The target is a VRR-NUC domain-containing protein.

Target sequence: MRHLEDNLQKSIIKYWDLKYPKWKKRLACVPNGGKRNAIEAAKFKQMGVRAGFPDLILLIPNKFYPFCGIELKIKTGRQSEHQKEYQKEFESIGAKYVVVRSLDEFIKVVNDYLKYV

Starting nanobody sequence: QVQLQESGGGLVQAGGSLRLSCAVSGIIFSAYHFYWYRQAPGKQRELVAIIISTGTTIYADSAKGRFTISRDNTKNTVYLQMDNLKPEDTAVYYCNALAGDRDYWGQGTQVTVSS

Co-folded model of the target and the binder:
Amino acid sequence: MRHLEDNLQKSIIKYWDLKYPKWKKRLACVPNGGKRNAIEAAKFKQMGVRAGFPDLILLIPNKFYPFCGIELKIKTGRQSEHQKEYQKEFESIGAKYVVVRSLDEFIKVVNDYLKYV
Amino acid sequence: QVQLQESGGGLVQAGGSLRLSCAVSGIIFSAYHFYWYRQAPGKQRELVAIIISTGTTIYADSAKGRFTISRDNTKNTVYLQMDNLKPEDTAVYYCNALAGDRDYWGQGTQVTVSS
């Protein structure tokens, strides 16, 4: 289940780095998932890892938004309650939040976003 | 069970052309994106071109205008047409796909461009 989202994320990063090498640092992963034992999970929570934070952040401002949070889901996946809360947090400060389910969808969303840079 | 097999490499003079092929089996070809990488001696493997499942292509700066990635969904084959070859294009070229939870790589095909 998480494996398919990891492949989607890898494909997105491969696309981004090839298409926008000058902006490589503008798209970055927020590692808030993965397998952790209970001790590691407690430590990361104490260090500020927050459930539901978007998988990727696009740090490019455009005419309408200061940045874009990107949540990755496979076809049948739904936002968790924590992810819905983070969507509200992003939107409350005027940031864009998107759910992306394929590389094609990512390309369309980013092309539209970058039109207003 | 996923298999990628490159062919079409060889020795060519600068300014010449080669067409690489990557035969793919073990997946539903039309649903996947494919990648060409290359690795010159003593260098890190580098991404050269992407073709996504819908046919959109993306190229490294070093390949733009000279290389063309394409796919034939009826033959389950990915191609890299390389024109106006330069000695710095000398490398082993690899076909790659992300399927299931893994990267799959072909064995590679050698391209050698003499001046």
């Amino acid at each position: 289940m998480r494996h398919l989202e990891d492949n989607l994320q890898k494909s997105i990063i491969k696309y981004w780095d090839l298409k926008y090498p000058k902006w490589k640092k503008r798209l970055a992963c927020v590692p808030n998932g993965g397998k952790r034992n209970a001790i590691e999970a407690a430590k990361f929570k104490q260090m500020g890892v927050r459930a539901g934070f978007p998988d990727l952040i696009l740090l490019i401002p455009n005419k309408f938004y200061p940045f874009c949070g990107i949540e990755l889901k496979i076809k049948t996946g739904r936002q968790s309650e924590h992810q819905k809360e983070y969507q509200k947090e992003f939107e409350s400060i005027g940031a864009k939040y998107v759910v992306v389910r394929s590389l094609d969808e990512f390309i369309k969303v980013v092309n539209d976003y970058l039109k207003y840079v | 069970q996923v298999q990628l097999q490159e062919s079409g490499g060889g020795l060519v003079q600068a300014g010449g052309s080669l067409r690489l092929s990557c035969a793919v089996s073990g997946i539903i070809f039309s649903a996947y994106h494919f990648y060409w990488y290359r690795q010159a001696p003593g260098k890190q493997r580098e991404l050269v071109a992407i073709i996504i499942s819908t046919g959109t292509t993306i190229y490294a700066d070093s390949a733009k205008g000279r290389f063309t990635i394409s796919r034939d969904n009826t033959k389950n084959t990915v191609y890299l047409q390389m024109d106006n070859l330069k000695p710095e294009d000398t490398a082993v070229y690899y076909c790659n796909a992300l399927a299931g939870d893994r990267d799959y790589w072909g064995q590679g095909t050698q391209v050698t461009v003499s001046s």

Nothing here was measured: every structure and every effect on binding is a computed prediction.

The first design makes the replacement Y59F in the binder's CDR2 (numbering is sequential along each chain). Y59 only grazes the target's L18. The change is predicted to strengthen binding and is carried forward. F59 has the same marginal contact with L18, so the contacts do not explain why removing the hydroxyl is favored.

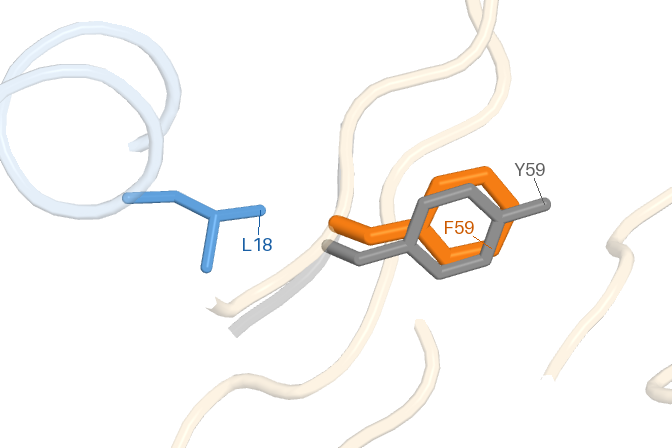
Y59F beside the target's L18, with the old side chain gray, the new one orange and the target residue blue. Only one of the repeated predictions is pictured each time, with dashes for its possible hydrogen bonds; only those that persist from model to model count as bonds in the text.

Next comes I52K, also in CDR2, where the isoleucine rests against the target's L103. This design ranks far lower than the best design so far, and I52 stays. No reliable pose emerges for the complex. A long, charged lysine is probably a poor substitute for a compact hydrocarbon fitted against a leucine.

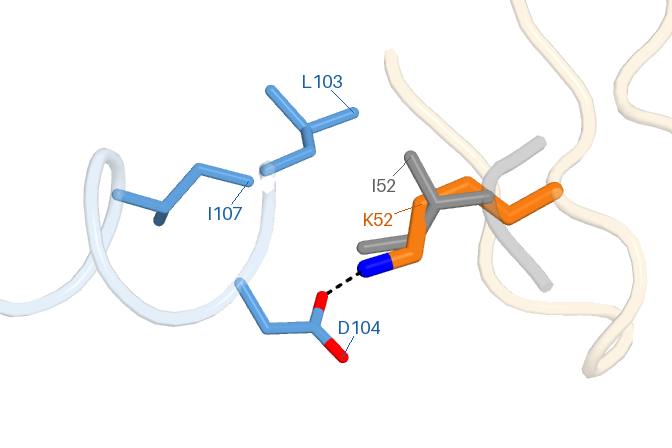
I52K with the target's L103, D104 and I107.

In CDR1, Y35E replaces a ring that lies against the target's K14. The replacement is expected to hurt badly and is dropped. An acid near a lysine can form a salt bridge, but here the binder cannot be placed with confidence. The likely lesson is that K14's hydrocarbon stem needs the broad surface of tyrosine, which glutamate lacks.

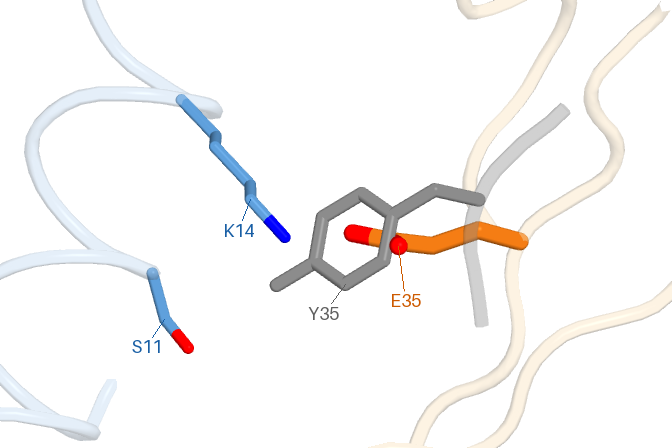
Y35E with the target's S11 and K14.

I58V shortens a CDR2 side chain that nestles among the target's Y15, L18 and K19. The design ranks higher and becomes the best design so far, now carrying Y59F and I58V. Valine keeps all three partners. It is still hydrophobic and branched at the beta carbon, and with one carbon fewer it may sit more comfortably against this helix.

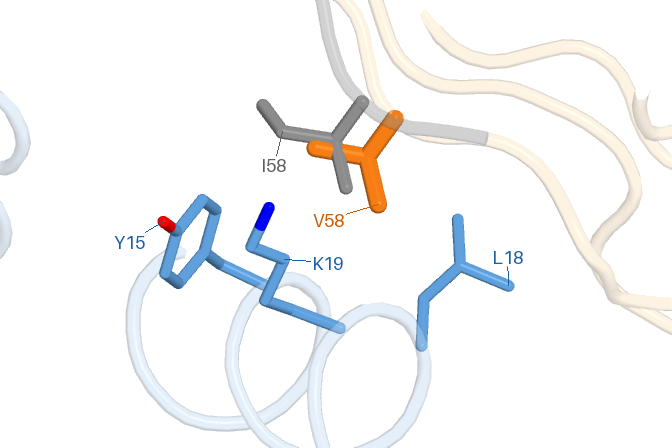
I58V among the target's Y15, L18 and K19.

R102D reverses a charge in CDR3, at a residue with no lasting contact with the target. Binding is predicted to weaken sharply, so R102 remains. D102 brushes the target's N7 and the binder's D101 gains contact with the target's L4, but the salt bridge from the binder's D103 to the target's K14 disappears. Three consecutive aspartates may repel one another and rearrange the loop.

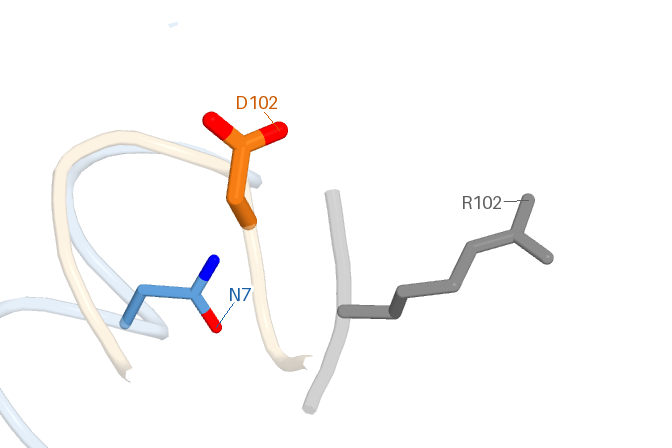
R102D near the target's N7, with the old binder laid onto the new pose.

Y35H puts a different ring in place of the binder tyrosine that leans on the target's K14. It ranks far below the best design so far and is set aside. H35 still meets K14, so merely touching the lysine is not enough. Histidine and glutamate are both smaller and more polar than tyrosine, which suggests that a large, fairly nonpolar face matters here.

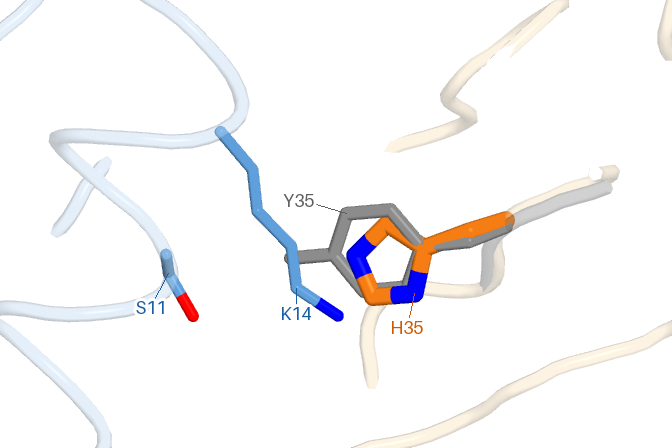
Y35H with the target's S11 and K14.

A99F enlarges a CDR3 alanine that lies just within reach of the target's N7. This replacement is expected to hurt, and alanine is retained. F99 makes no more than the same glancing contact. The added ring apparently finds nowhere to bury itself, and a polar asparagine offers it little.

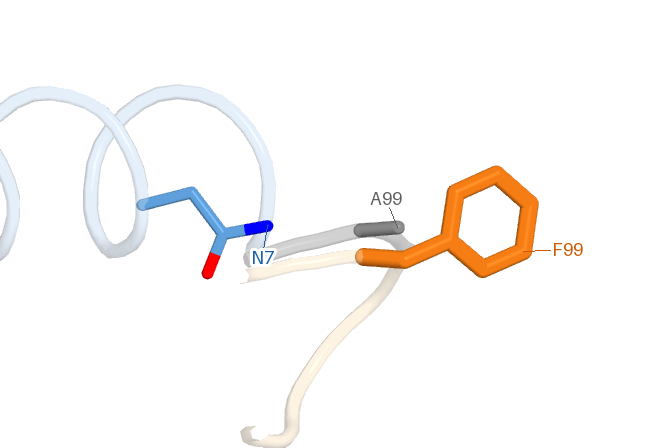
A99F beside the target's N7.

With I52L, the binder isoleucine lying against the target's L103 gives way to its isomer. The design ranks much lower and is not kept. Its pose is too uncertain for contacts to be read. Since leucine fares badly as well as lysine, hydrophobicity alone seems insufficient, and the position may depend on isoleucine's beta-branched shape.

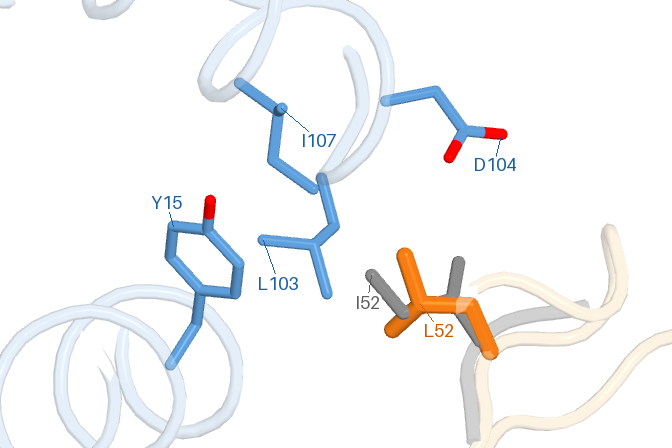
I52L with the target's Y15, L103, D104 and I107.

V58N introduces an amide where the binder's valine meets the target's Y15, L18 and K19. The prediction is a large weakening of binding, and V58 stays. There is no dependable pose to inspect. Asparagine is close to valine in size, but it lacks the beta branch, and burying its polar group against these side chains is probably costly.

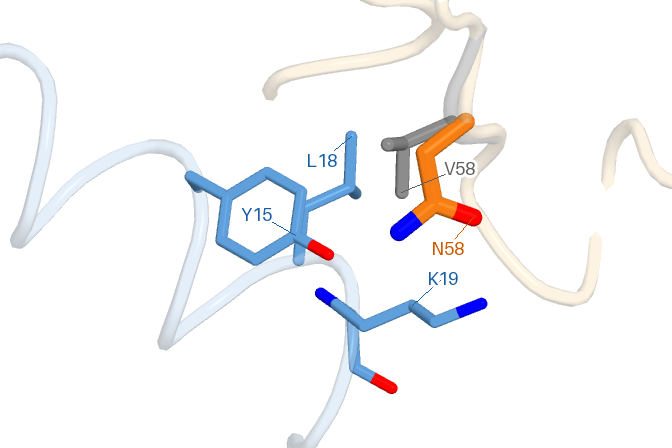
V58N laid onto the earlier design's pose, with the target's Y15, L18 and K19.

Back in CDR1, H33V replaces a histidine that sits against the target's L103. It is expected to hurt greatly, so the best design so far is unchanged. The prediction settles on no convincing arrangement of the two chains. Although valine is chemically compatible with leucine, it may lack the reach or flat shape that the histidine ring supplies.

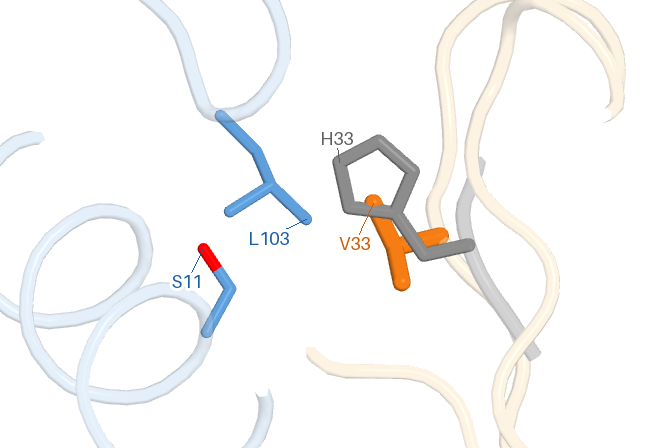
H33V with the target's S11 and L103.

V58L lengthens the binder side chain facing the target's Y15, L18 and K19. This design ranks far lower, and valine is again retained. L58 reaches the same partners, but elsewhere the binder's T54 loses its packing against the target's D104, and the binder's D103 loses its salt bridge to K14. Leucine branches farther from the backbone and may nudge the whole binder out of position. Taken together, the residues tried at 58 point to a preference for a small, nonpolar, beta-branched side chain.

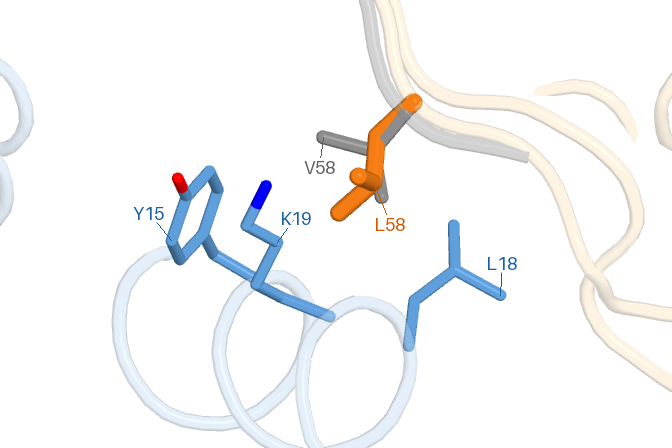
V58L among the target's Y15, L18 and K19.

T54S removes a methyl group from a CDR2 threonine that both presses against the target's D104 and hydrogen-bonds to it. The replacement is predicted to strengthen binding, and it joins Y59F and I58V. Serine keeps the hydrogen bond and gives up the packing. The hydroxyl therefore appears to be the useful part, while the methyl may crowd the charged carboxylate.

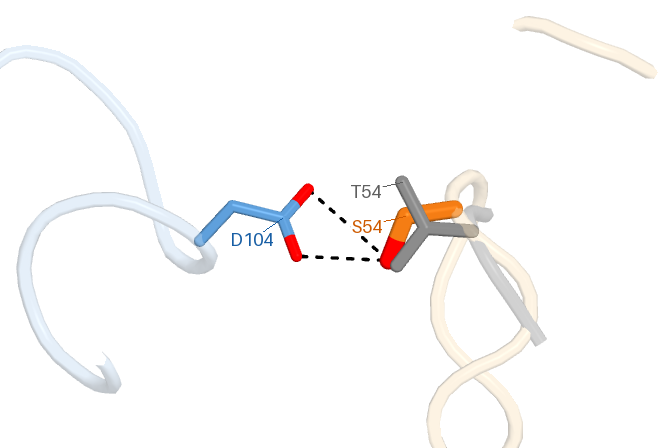
T54S beside the target's D104.

R102D is now made in the binder that carries S54, where the arginine again has no stable partner on the target. The result ranks far lower and is discarded. As before, D102 skims the target's N7 and the binder's D103 loses its salt bridge to K14. The repeat supports the idea that a residue can matter indirectly, by helping to position its neighbor.

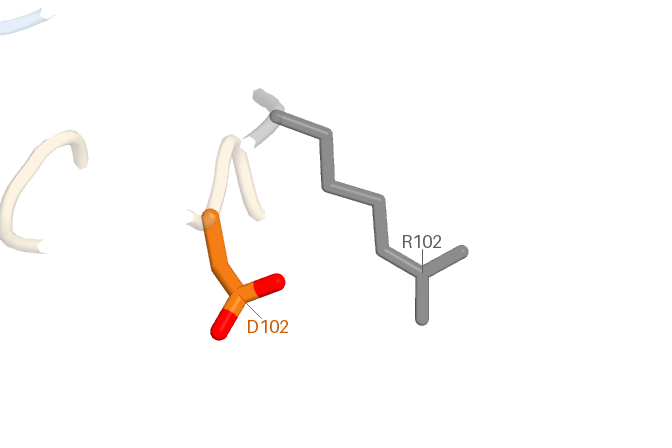
R102D, with no target residue close enough to be drawn.

G100L adds a side chain to a CDR3 glycine whose backbone hydrogen-bonds to the target's N7. Predicted binding weakens, and glycine stays. L100 preserves the hydrogen bond and reaches the target's L4, L8 and I74, while the binder's L98 gains contact with N7. These added contacts do not account for the outcome. One possibility is that the loop prefers a backbone shape that glycine adopts more easily.

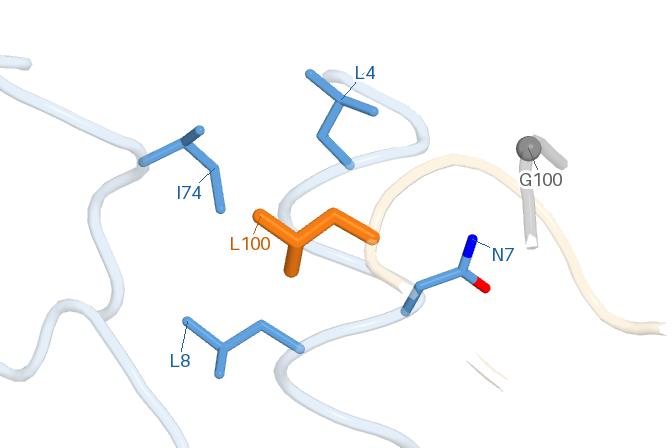
G100L with the target's L4, N7, L8 and I74, the old binder laid onto the new pose.

Nearby, L98P replaces the CDR3 leucine that lies across the target's K10, S11 and K14. The change is expected to hurt severely and is not carried forward. No trustworthy pose is found. Proline both removes leucine's reach and constrains the backbone, and either effect could unseat the loop from this helix.

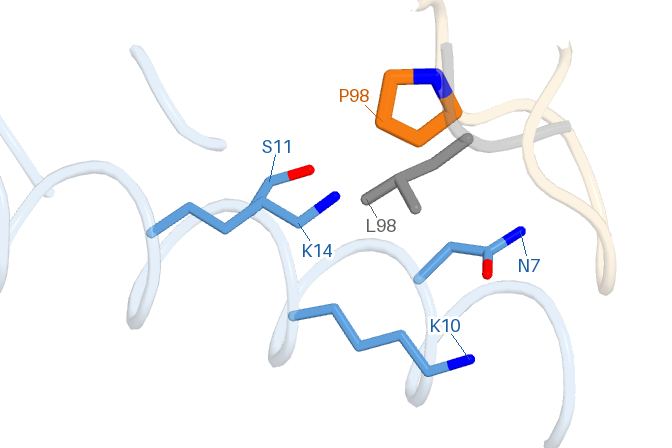
L98P with the target's N7, K10, S11 and K14.

In CDR2, T56I replaces a threonine that makes only faint contact with the target's D104. The design ranks higher than the best design so far, and the replacement is kept. I56 now rests against the target's I107. It probably extends the hydrophobic contact along the helix bearing L103, while preserving threonine's beta branch.

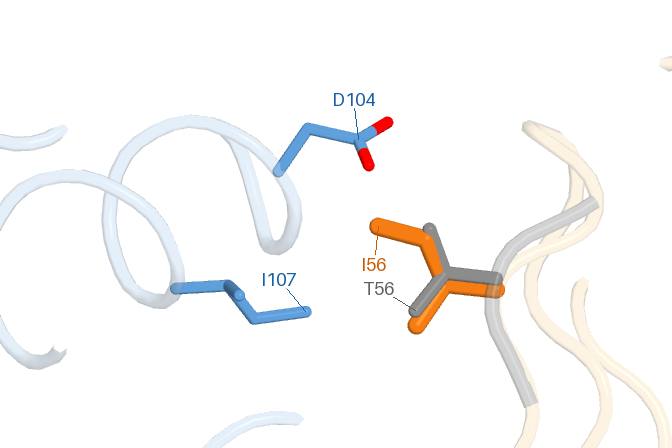
T56I with the target's D104 and I107.

The best design overall carries T54S, T56I, I58V and Y59F, all in CDR2. It ranks far higher than the starting nanobody, and its interface is predicted with confidence.

Final sequence: QVQLQESGGGLVQAGGSLRLSCAVSGIIFSAYHFYWYRQAPGKQRELVAIIISSGITVFADSAKGRFTISRDNTKNTVYLQMDNLKPEDTAVYYCNALAGDRDYWGQGTQVTVSS

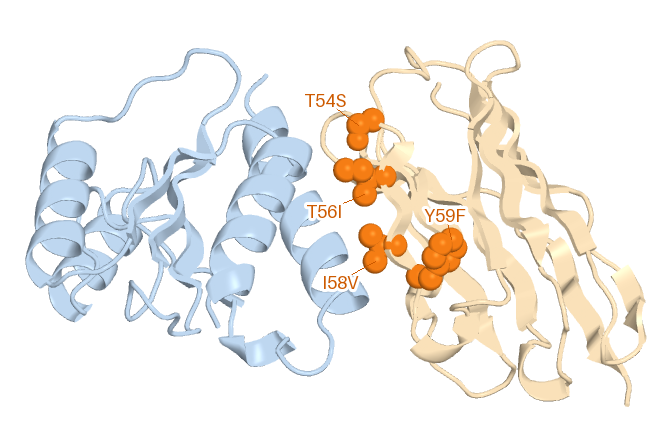
The final complex, with the target pale blue, the binder pale orange and the side chains that differ from the start as orange spheres.

The predictions favor a binder that surrounds the target's K14. The binder's Y35, L47, I50 and L98 lie against it, Y37 and N96 hydrogen-bond to it, and D103 supplies a salt bridge. Of these, only 35 and 98 were varied, and they favor the large tyrosine ring and the leucine. The binder's G100 backbone and D101 extend the interface to the target's N7 and H3, respectively.

Elsewhere, shape seems to count as much as hydrophobicity. The target's Y15, L18 and K19 favor a small, beta-branched valine at binder position 58, with phenylalanine preferred next door at 59. The target's L103 favors histidine at 33 and isoleucine at 52, its D104 a small hydroxyl-bearing residue at 54, and its I107 a nonpolar partner at 56.

The predictions argue against leucine or the polar residues tried at binder positions 52 and 58, smaller side chains at 33 and 35, proline at 98, added bulk at 99 or 100, and aspartate at 102. They favor keeping the network around K14 intact while refining the fit of CDR2.